Tuning an antibody against a Tsukamurella acyl carrier protein

The target is an acyl carrier protein from Tsukamurella: MEESIREIVARHGRLTRAISEVAGGDDLYSLGLTSHAAVNVMLAIEDRFAIEFPDSDMSKNTFGTMDSIVATVHRLAG

The starting binder is an antibody Fv, a pair of heavy and light variable domains: VH: QVQLVQSGAEVKKPGASVKVSCKASGYTFTSYSIHWVRQAPGQRLEWMGWINPGSGSTRYSQKFQDRVTITRDTSTTTAYMELSSLRSEDTAVYYCALARNGIIAEILDIWGQGTMVTVSS VL: DIVMTQSPDSLAVSLGERATINCKSSQSLFFKYRNINALAWYQQKPGQPPNLLIYWGSTRASGVPDRFSGSGSGTDFTLTISSLQAEDVAVYYCHQSLDEPLTFGGGTKVEIK

The two are predicted to dock like this:
């Protein structure tokens, strides 16, 4: 699960650092994530895992770190 | 009920700094972003930036990037905005506002009462 | 930066009559992934914070009277007060939240004629 999400973030997130160098707690917005890129990551995750993010999870908090994305997807896919 | 309560009015001299607090209650503090918006007398509202209280992530308006720092303390459910190198044109009411919906097209539906900051020599 | 231009700057309307406020953005505010416009309307009375009236172009916020309506799309938006009441005397702002920096219109002061 996390490996697939990291691939999606690498592809859509437009980060200033290689995804292999991003720790789970690193602030993705400081690494170049924009709100528009976060939406693209969300849509790719929805497609990849056949899930829908509810409005309560469509927040900047959800996409702030790899850990928060993975935890949210795990909860929604579970 | 959701509420944002700000610190009291401040009078500052040019070159000083000000730190305004925004105490949140009635919701899970780490769930939504807090935005800072100011309004000079008789002028339009001007967005300064946001903080994600969960991660501590911030984004700043380029106009303020060099002088503004937005922080939070999750143990006291309080956000802070600090503006340095104050000038007379920084005289304004400073608001915090809660962004409860979305990544884009967020809605600023709950606002603090405002904090008047006066910068005069 | 997305520039928000309001007209008129001020408006005097008789009680019970229609008030119409226009807002134009320098870029389309349509967010295609949610099929919404990233446009909100705020009311602000002296000494008070802004109060949300309309979001996503046309959705009325909870507790806002039916006389307030938002319309338009893309770059051209309108706030309508169908029957002006005394408590509607305020400054009204449009606001875009599509792209950073988030920006506000210059405001429209509504008064009783």
């Amino acid at each position: 699960m996390e490996e697939s999400i990291r691939e999606i973030v690498a592809r859509h997130g437009r980060l200033t650092r290689a995804i292999s160098e991003v720790a789970g707690g690193d602030d993705l917005y400081s690494l170049g994530l924009t709100s528009h890129a976060a939406v693209n990551v969300m849509l790719a995750i929805e497609d990849r895992f056949a899930i829908e993010f509810p409005d309560s999870d469509m927040s900047k908090n959800t996409f702030g770190t790899m850990d928060s994305i993975v935890a949210t997807v795990h909860r929604l896919a579970g | 009920q959701v509420q944002l309560v700000q610190s009291g009015a401040e009078v500052k001299k040019p070159g000083a700094s000000v730190k305004v607090s925004c105490k949140a209650s009635g919701y899970t503090f780490t769930s939504y972003s807090i935005h800072w918006v100011r309004q000079a007398p008789g002028q339009r509202l001007e967005w300064m930036g946001w903080i994600n209280p969960g991660s501590g992530s911030t984004r700043y308006s380029q106009k303020f990037q060099d002088r503004v720092t937005i922080t939070r303390d999750t143990s006291t459910t309080t956000a802070y905005m600090e503006l340095s190198s104050l000038r007379s044109e920084d005289t304004a009411v400073y608001y915090c506002a809660l962004a409860r919906n979305g990544i884009i097209a967020e809605i600023l539906d709950i606002w603090g009462q405002g904090t008047m900051v006066t910068v005069s020599s | 930066d997305i520039v928000m231009t309001q007209s008129p700057d001020s408006l005097a309307v008789s009680l019970g009559e229609r008030a119409t406020i226009n807002c134009k953005s320098s870029q389309s505010l349509f967010f295609k992934y949610r099929n919404i416009n990233a446009l909100a309307w705020y009311q602000q009375k002296p000494g008070q914070p802004p109060n949300l009236l309309i979001y996503w172009g046309s959705t009325r916020a909870s507790g806002v009277p039916d006389r307030f309506s938002g319309s338009g799309s893309g770059t051209d938006f309108t706030l309508t007060i169908s029957s002006l009441q005394a408590e509607d005397v305020a400054v009204y702002y449009c606001h875009q939240s599509l792209d950073e920096p988030l920006t506000f219109g210059g405001g429209t002061k509504v008064e009783i004629k």

Binder residues carry the prefix H: or L: for the heavy or light chain, and residues without a prefix belong to the target. Numbering runs sequentially along each chain, not by an antibody scheme.

The site is largely helical. It offers hydrophobic side chains, including Ala38, Val39, Leu43, Met58 and Phe63, alongside a polar stretch from Thr34 to His36. Tyr29, Lys60, Asn61 and the acidic Asp27 and Asp55 provide further handles. Every structure and binding outcome here is computed, and none is measured. Each round makes one mutation in the running best, which at first is the starting design.

Round 1. Relative to the running best, H:S31H probably binds about the same. H:Ser31, in CDR-H1, only grazes Ser59 and Asn61, and histidine does likewise. The larger ring seems to find nothing extra to hold at this edge of the interface, and serine stays.

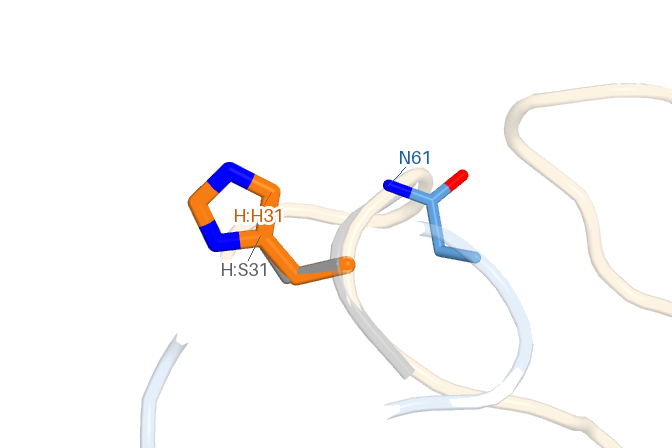
H:S31H near Asn61, with the old side chain in gray, the new one in orange and the target in blue. Each close-up shows one of several predicted models, with close polar atoms joined by dashes; the text goes by what most predictions agree on, which may be fewer bonds.

Round 2. H:I103T yields a binder predicted to grip the target less firmly than the running best. H:Ile103, in CDR-H3, nestles against Ser35, Ala38, Val39, Met58, Ser59 and Phe63, while its backbone hydrogen-bonds to Met58 and Lys60. The threonine variant cannot be placed reliably, but a shorter side chain bearing a hydroxyl is plausibly a poor match for this mostly greasy patch.

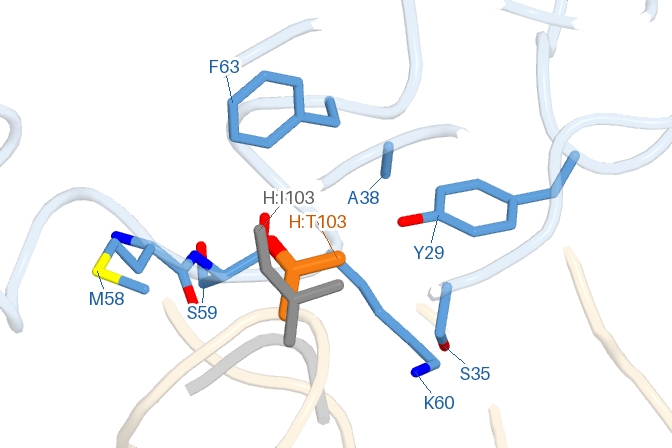
H:I103T, with target residues including Ala38, Met58 and Phe63.

Round 3. For H:I103V, the predicted binding outlook is negative. Valine keeps isoleucine's branching and hydrophobic character but is one carbon smaller. Its contacts are uncertain because no dependable pose emerges, yet the result suggests that being nonpolar is not enough and that reach matters too.

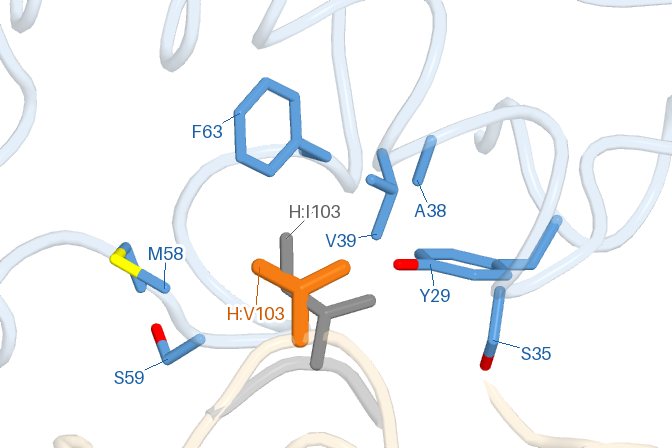
H:I103V, with target residues including Ala38, Val39, Met58 and Phe63.

Round 4. Following H:I103K, the target is expected to be bound far worse than by the running best. The model settles on no convincing arrangement. A likely reason is that lysine brings a charge to the nonpolar surface isoleucine covers, and stripping water from a charge is costly.

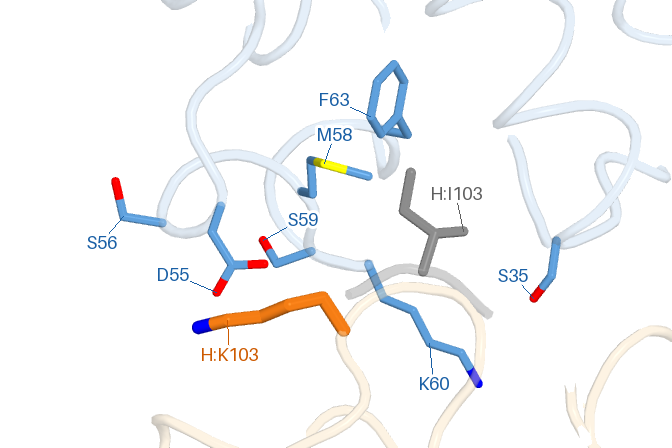
H:I103K, with target residues including Asp55, Met58 and Phe63.

Round 5. If the binder is given H:S57N, it will likely bind the target worse. H:Ser57, in CDR-H2, hydrogen-bonds to Asp27 and rests against Tyr29. Asparagine can also form hydrogen bonds, but it may be too long for this spacing. With no trustworthy pose for the variant, that remains an inference.

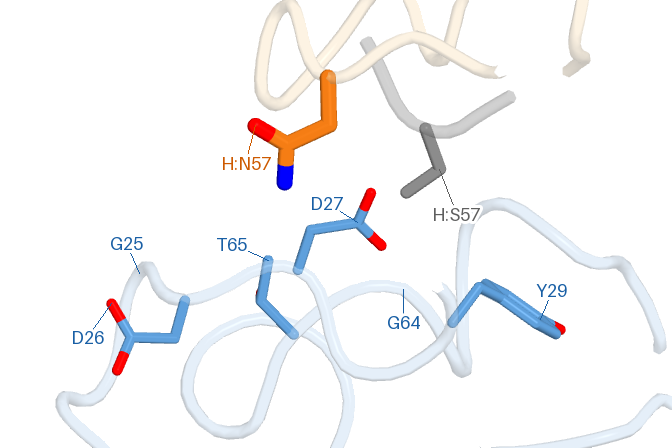
H:S57N, with target residues including Asp26, Asp27 and Tyr29.

Round 6. With the running best as the baseline, H:S57D sharply lowers predicted affinity. The new contacts cannot be read with confidence, but chemistry suggests a cause. Serine's hydroxyl can donate a hydrogen bond to Asp27, whereas a charged aspartate cannot, and it would set one negative charge beside another.

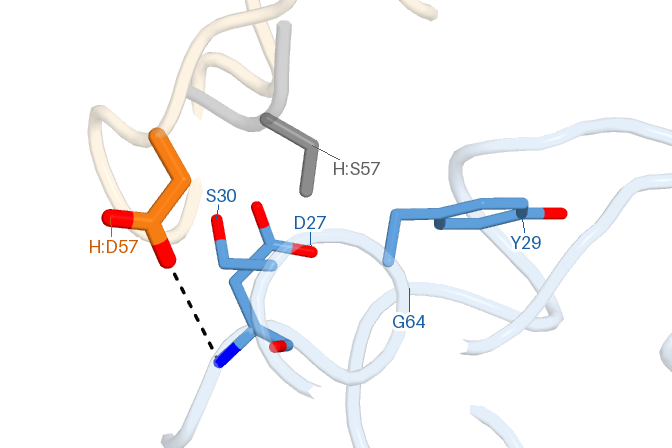
H:S57D, with the target's Asp27, Tyr29, Ser30 and Gly64.

Round 7. Relative to the running best, H:I103Y is predicted to bind worse. Tyrosine offers plenty of surface for packing, yet the complex has no well-defined pose. A large, flat ring probably fits among Ala38, Val39, Met58 and Phe63 less neatly than compact, branched isoleucine does.

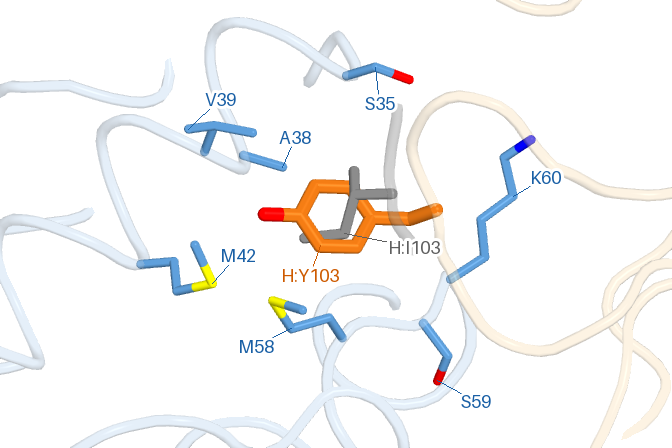
H:I103Y, with target residues including Ala38, Val39, Met42 and Met58.

Round 8. L:E100N yields a binder expected to hold the target less firmly than the running best. L:Glu100, in CDR-L3, makes only glancing contact with Ser35 and Lys60, and the variant's placement is uncertain. Losing a negative charge near Lys60 might matter, but such light contacts do not explain the result.

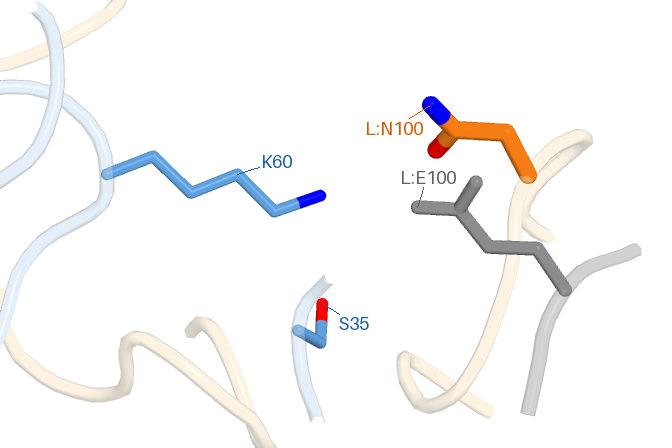
L:E100N, with the target's Ser35 and Lys60.

Round 9. For H:S57K, the computed binding outlook is unfavorable. Lysine could in principle replace serine's hydrogen bond to Asp27 with a salt bridge, but no reliable pose supports that. Neutral, negative and positive replacements have now all fallen short, which suggests that serine's small size matters here.

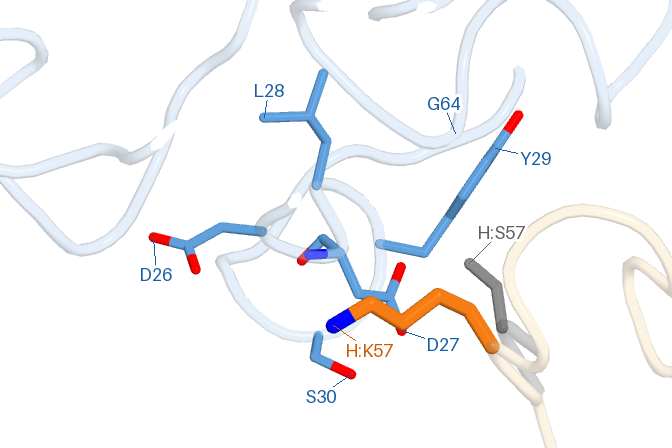
H:S57K laid onto the earlier design's pose, with target residues including Asp26, Asp27 and Tyr29.

Round 10. Following H:T30N, the target is expected to be bound about as well as by the running best. H:Thr30, in CDR-H1, hydrogen-bonds to Asn61 through its backbone, while the new asparagine merely brushes that residue. The bond appears to contribute little, and the starting design remains the running best.

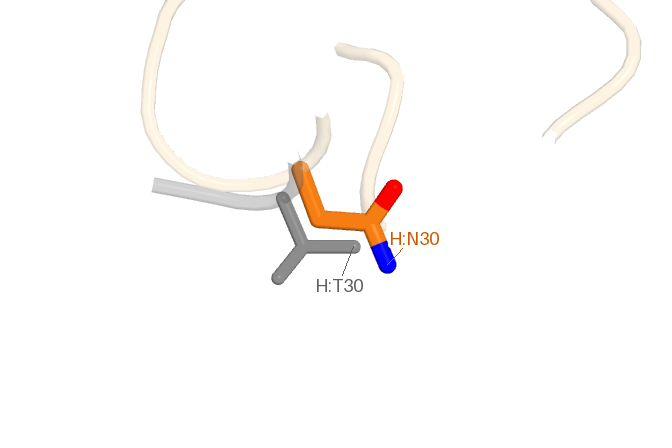
H:T30N, with no target residue close enough to be drawn.

Round 11. Given H:G102E, the binder is predicted to bind the target better. In CDR-H3, H:Gly102 forms a backbone-to-backbone hydrogen bond with Met58, whereas the glutamate's backbone bonds to Lys60. Next door, H:Asn101 now packs against Lys60, pairs with its backbone and hydrogen-bonds to Asn61. The bond from H:Thr30 to Asn61 is lost, as is the packing of H:Ile104 against His36. Since glutamate's own contact uses its backbone, the gain may come from replacing flexible glycine and reshaping the loop more than from adding charge. H:G102E is carried forward.

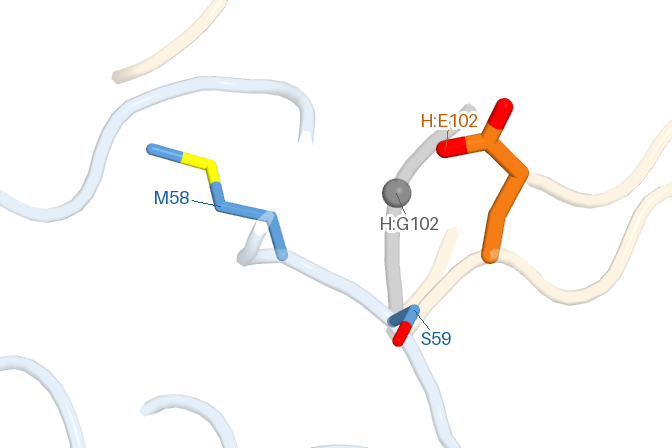
H:G102E, with the target's Met58 and Ser59.

Round 12. With the new running best as the baseline, H:N101E lowers predicted affinity. Glutamate leans on Ser59 and gives up H:Asn101's packing against Lys60 and its hydrogen bonds to Lys60 and Asn61. H:Glu106 gains packing against Lys60, but apparently not enough to compensate. A short, neutral amide that can both donate and accept hydrogen bonds seems better suited to this spot.

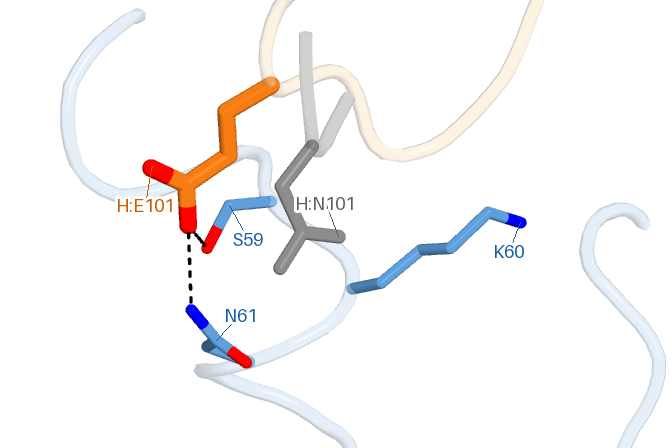
H:N101E, with the target's Ser59, Lys60 and Asn61.

Round 13. Relative to the running best, H:R59K is predicted to bind far better. H:Arg59, in CDR-H2, lies against Thr34, while lysine hydrogen-bonds to the backbone of Tyr29 and Leu33. The charge is unchanged, so the likely advantage is geometric, with lysine's compact tip fitting among backbone carbonyls better than arginine's broad one. Elsewhere, H:Ile103 reaches Met42 and H:Ile104 regains His36, while H:Ser57 comes off Tyr29. H:Asn101 loses its bond to Asn61 and now bonds to the Lys60 backbone through its side chain. H:R59K joins H:G102E in the running best.

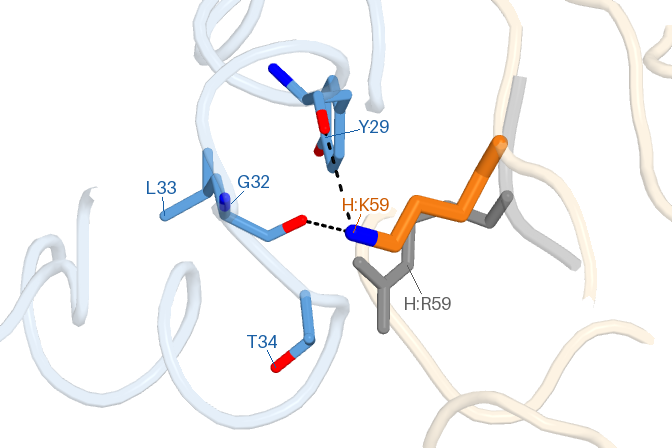
H:R59K, with the target's Tyr29, Gly32, Leu33 and Thr34.

Round 14. L:D99T yields a binder modelled to grip far less firmly than the running best. L:Asp99, in CDR-L3, forms a salt bridge with Arg14, hydrogen-bonds to Thr34 and to the backbone of Ser35 and His36, and presses against His36. Threonine only skims Thr34, Ser35 and His36, and H:Lys59 also loses its bond to Tyr29. A carboxylate is a classic partner for backbone NH groups at the start of a helix, a role that threonine's hydroxyl apparently cannot fill here.

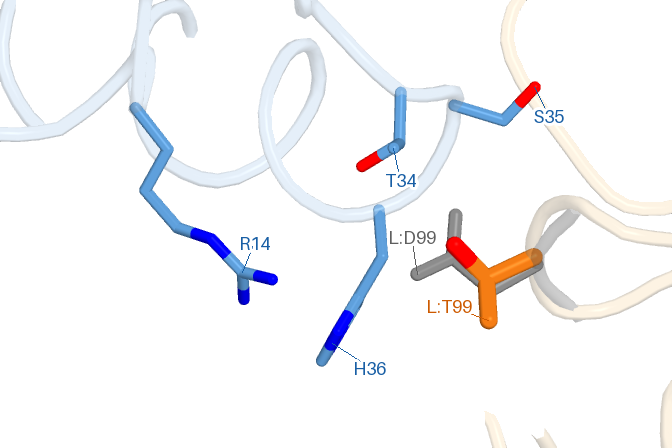
L:D99T, with the target's Arg14, Thr34, Ser35 and His36.

Round 15. For H:I103S, the predicted binding outlook is strongly negative. In the running best, H:Ile103 packs against Ala38, Val39, Met42, Met58, Ser59 and Phe63, and its backbone bonds to Ser35 and Met58. Serine keeps just a faint contact with Met58. H:Asn101 and H:Glu102 also lose their hydrogen bonds to Lys60, and H:Ile104 leaves His36, suggesting that isoleucine anchors the surrounding loop.

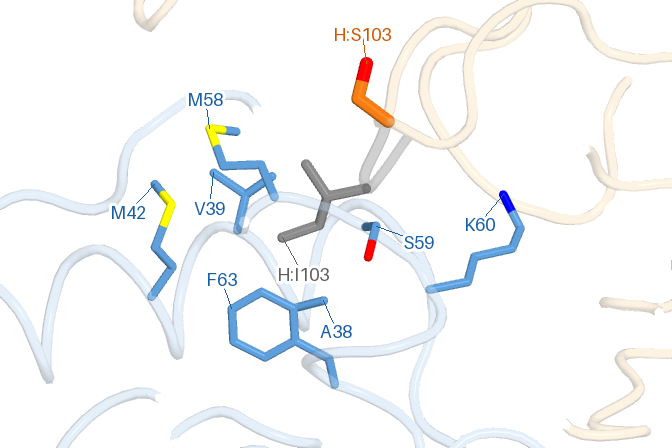
H:I103S, with target residues including Val39, Met42, Met58 and Phe63.

Round 16. Following H:S57Y, the target is expected to be bound much worse than by the running best. H:Ser57 still hydrogen-bonds to Asp27, and the tyrosine variant gives no credible binding geometry. Tyrosine carries its hydroxyl at the far end of a bulky ring, which would probably overshoot Asp27 or crowd the site.

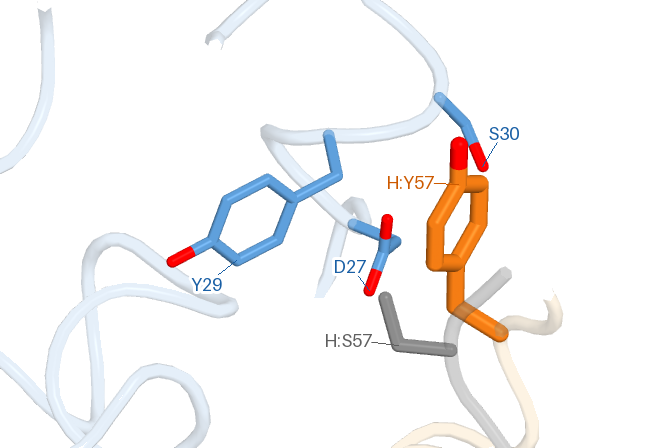
H:S57Y, with the target's Asp27, Tyr29 and Ser30.

Round 17. If the binder is given H:T58P, it is predicted to bind far worse. H:Thr58 sits lightly by Asp27, Tyr29 and Ser30, and proline makes no consistent target contact. Around it, hydrogen bonds disappear from H:Asn52 to Asn61, H:Lys59 to Tyr29 and H:Glu102 to Lys60. New ones link H:Ser31 to Asn61 and H:Ser55 to Asp27, and H:Ser57 packs against Asp27, but these do not appear to make up the loss. Proline restricts the backbone and lacks an NH, so it may distort CDR-H2.

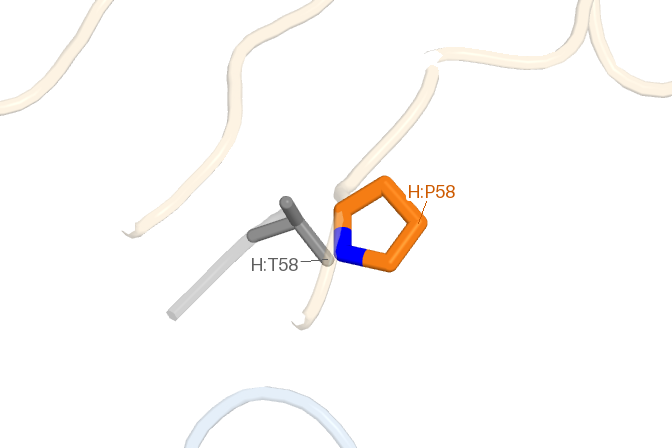
H:T58P, with no target residue near enough to be shown.

Round 18. With the running best as the baseline, H:E102T raises predicted affinity. Where glutamate bonds to Lys60 through its backbone, threonine uses its side chain to hydrogen-bond to the backbone of Met58. H:Ser33 and H:Asn52 gain packing against Lys60, and H:Asn101 recovers its bond to Asn61, although H:Ile103 loses Met42 and H:Ile104 loses Ser35 and His36. Threonine may keep the loop-shaping benefit of replacing glycine while adding a well-placed hydroxyl. The mutation is kept.

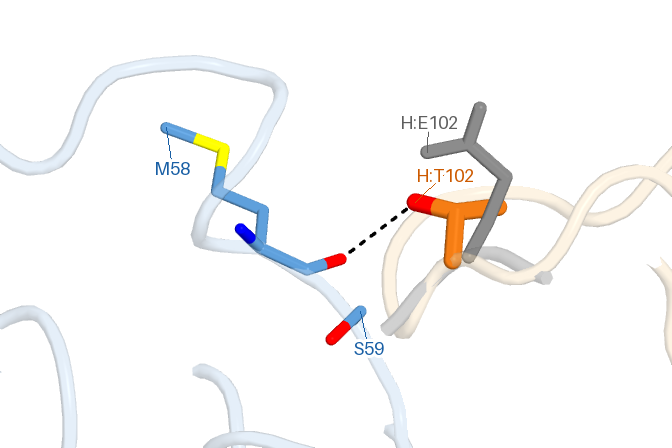
H:E102T, with the target's Met58 and Ser59.

The best design overall differs from the start by H:R59K and H:G102T, the latter reached by way of glutamate. It is predicted to bind far better than the starting design, and its interface is modelled with confidence.

Its sequence is: VH: QVQLVQSGAEVKKPGASVKVSCKASGYTFTSYSIHWVRQAPGQRLEWMGWINPGSGSTKYSQKFQDRVTITRDTSTTTAYMELSSLRSEDTAVYYCALARNTIIAEILDIWGQGTMVTVSS VL: DIVMTQSPDSLAVSLGERATINCKSSQSLFFKYRNINALAWYQQKPGQPPNLLIYWGSTRASGVPDRFSGSGSGTDFTLTISSLQAEDVAVYYCHQSLDEPLTFGGGTKVEIK

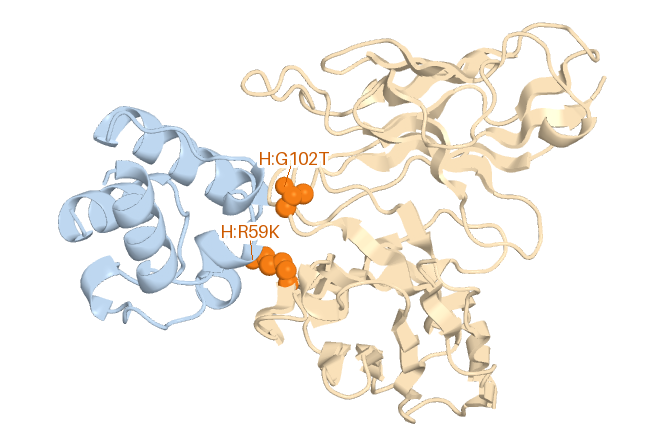
The final complex, with the target in pale blue, the binder in pale orange and the side chains that differ from the start as orange spheres.

So what does this target want from a binder? The predictions favor a well-fitted hydrophobic anchor, H:Ile103, against Ala38, Val39, Met58 and Phe63. Around it they favor side chains that hydrogen-bond to the target's backbone: lysine at H:59 for Tyr29 and Leu33, aspartate at L:99 for Ser35 and His36, asparagine at H:101 for Lys60, and threonine at H:102 for Met58. They also prefer a small serine at H:57, facing Asp27, and glutamate over asparagine at L:100, which bonds to Ser35 in the final model.

That model has further contacts that no round tests. H:Trp50 lies against Tyr29 and Lys60, L:Phe31 against Val39, and L:Tyr33 against Leu43 and Met58, while salt bridges join H:Glu106 to Lys60 and L:Arg34 to Asp55.

The predictions argue against smaller, polar, charged or bulky replacements at H:103, larger side chains at H:57, proline at H:58, glutamate at H:101 and removing the carboxylates at L:99 and L:100. The mutations tried at H:30 and H:31 make little predicted difference. Across the site, the length and shape of a side chain appear to matter at least as much as its charge.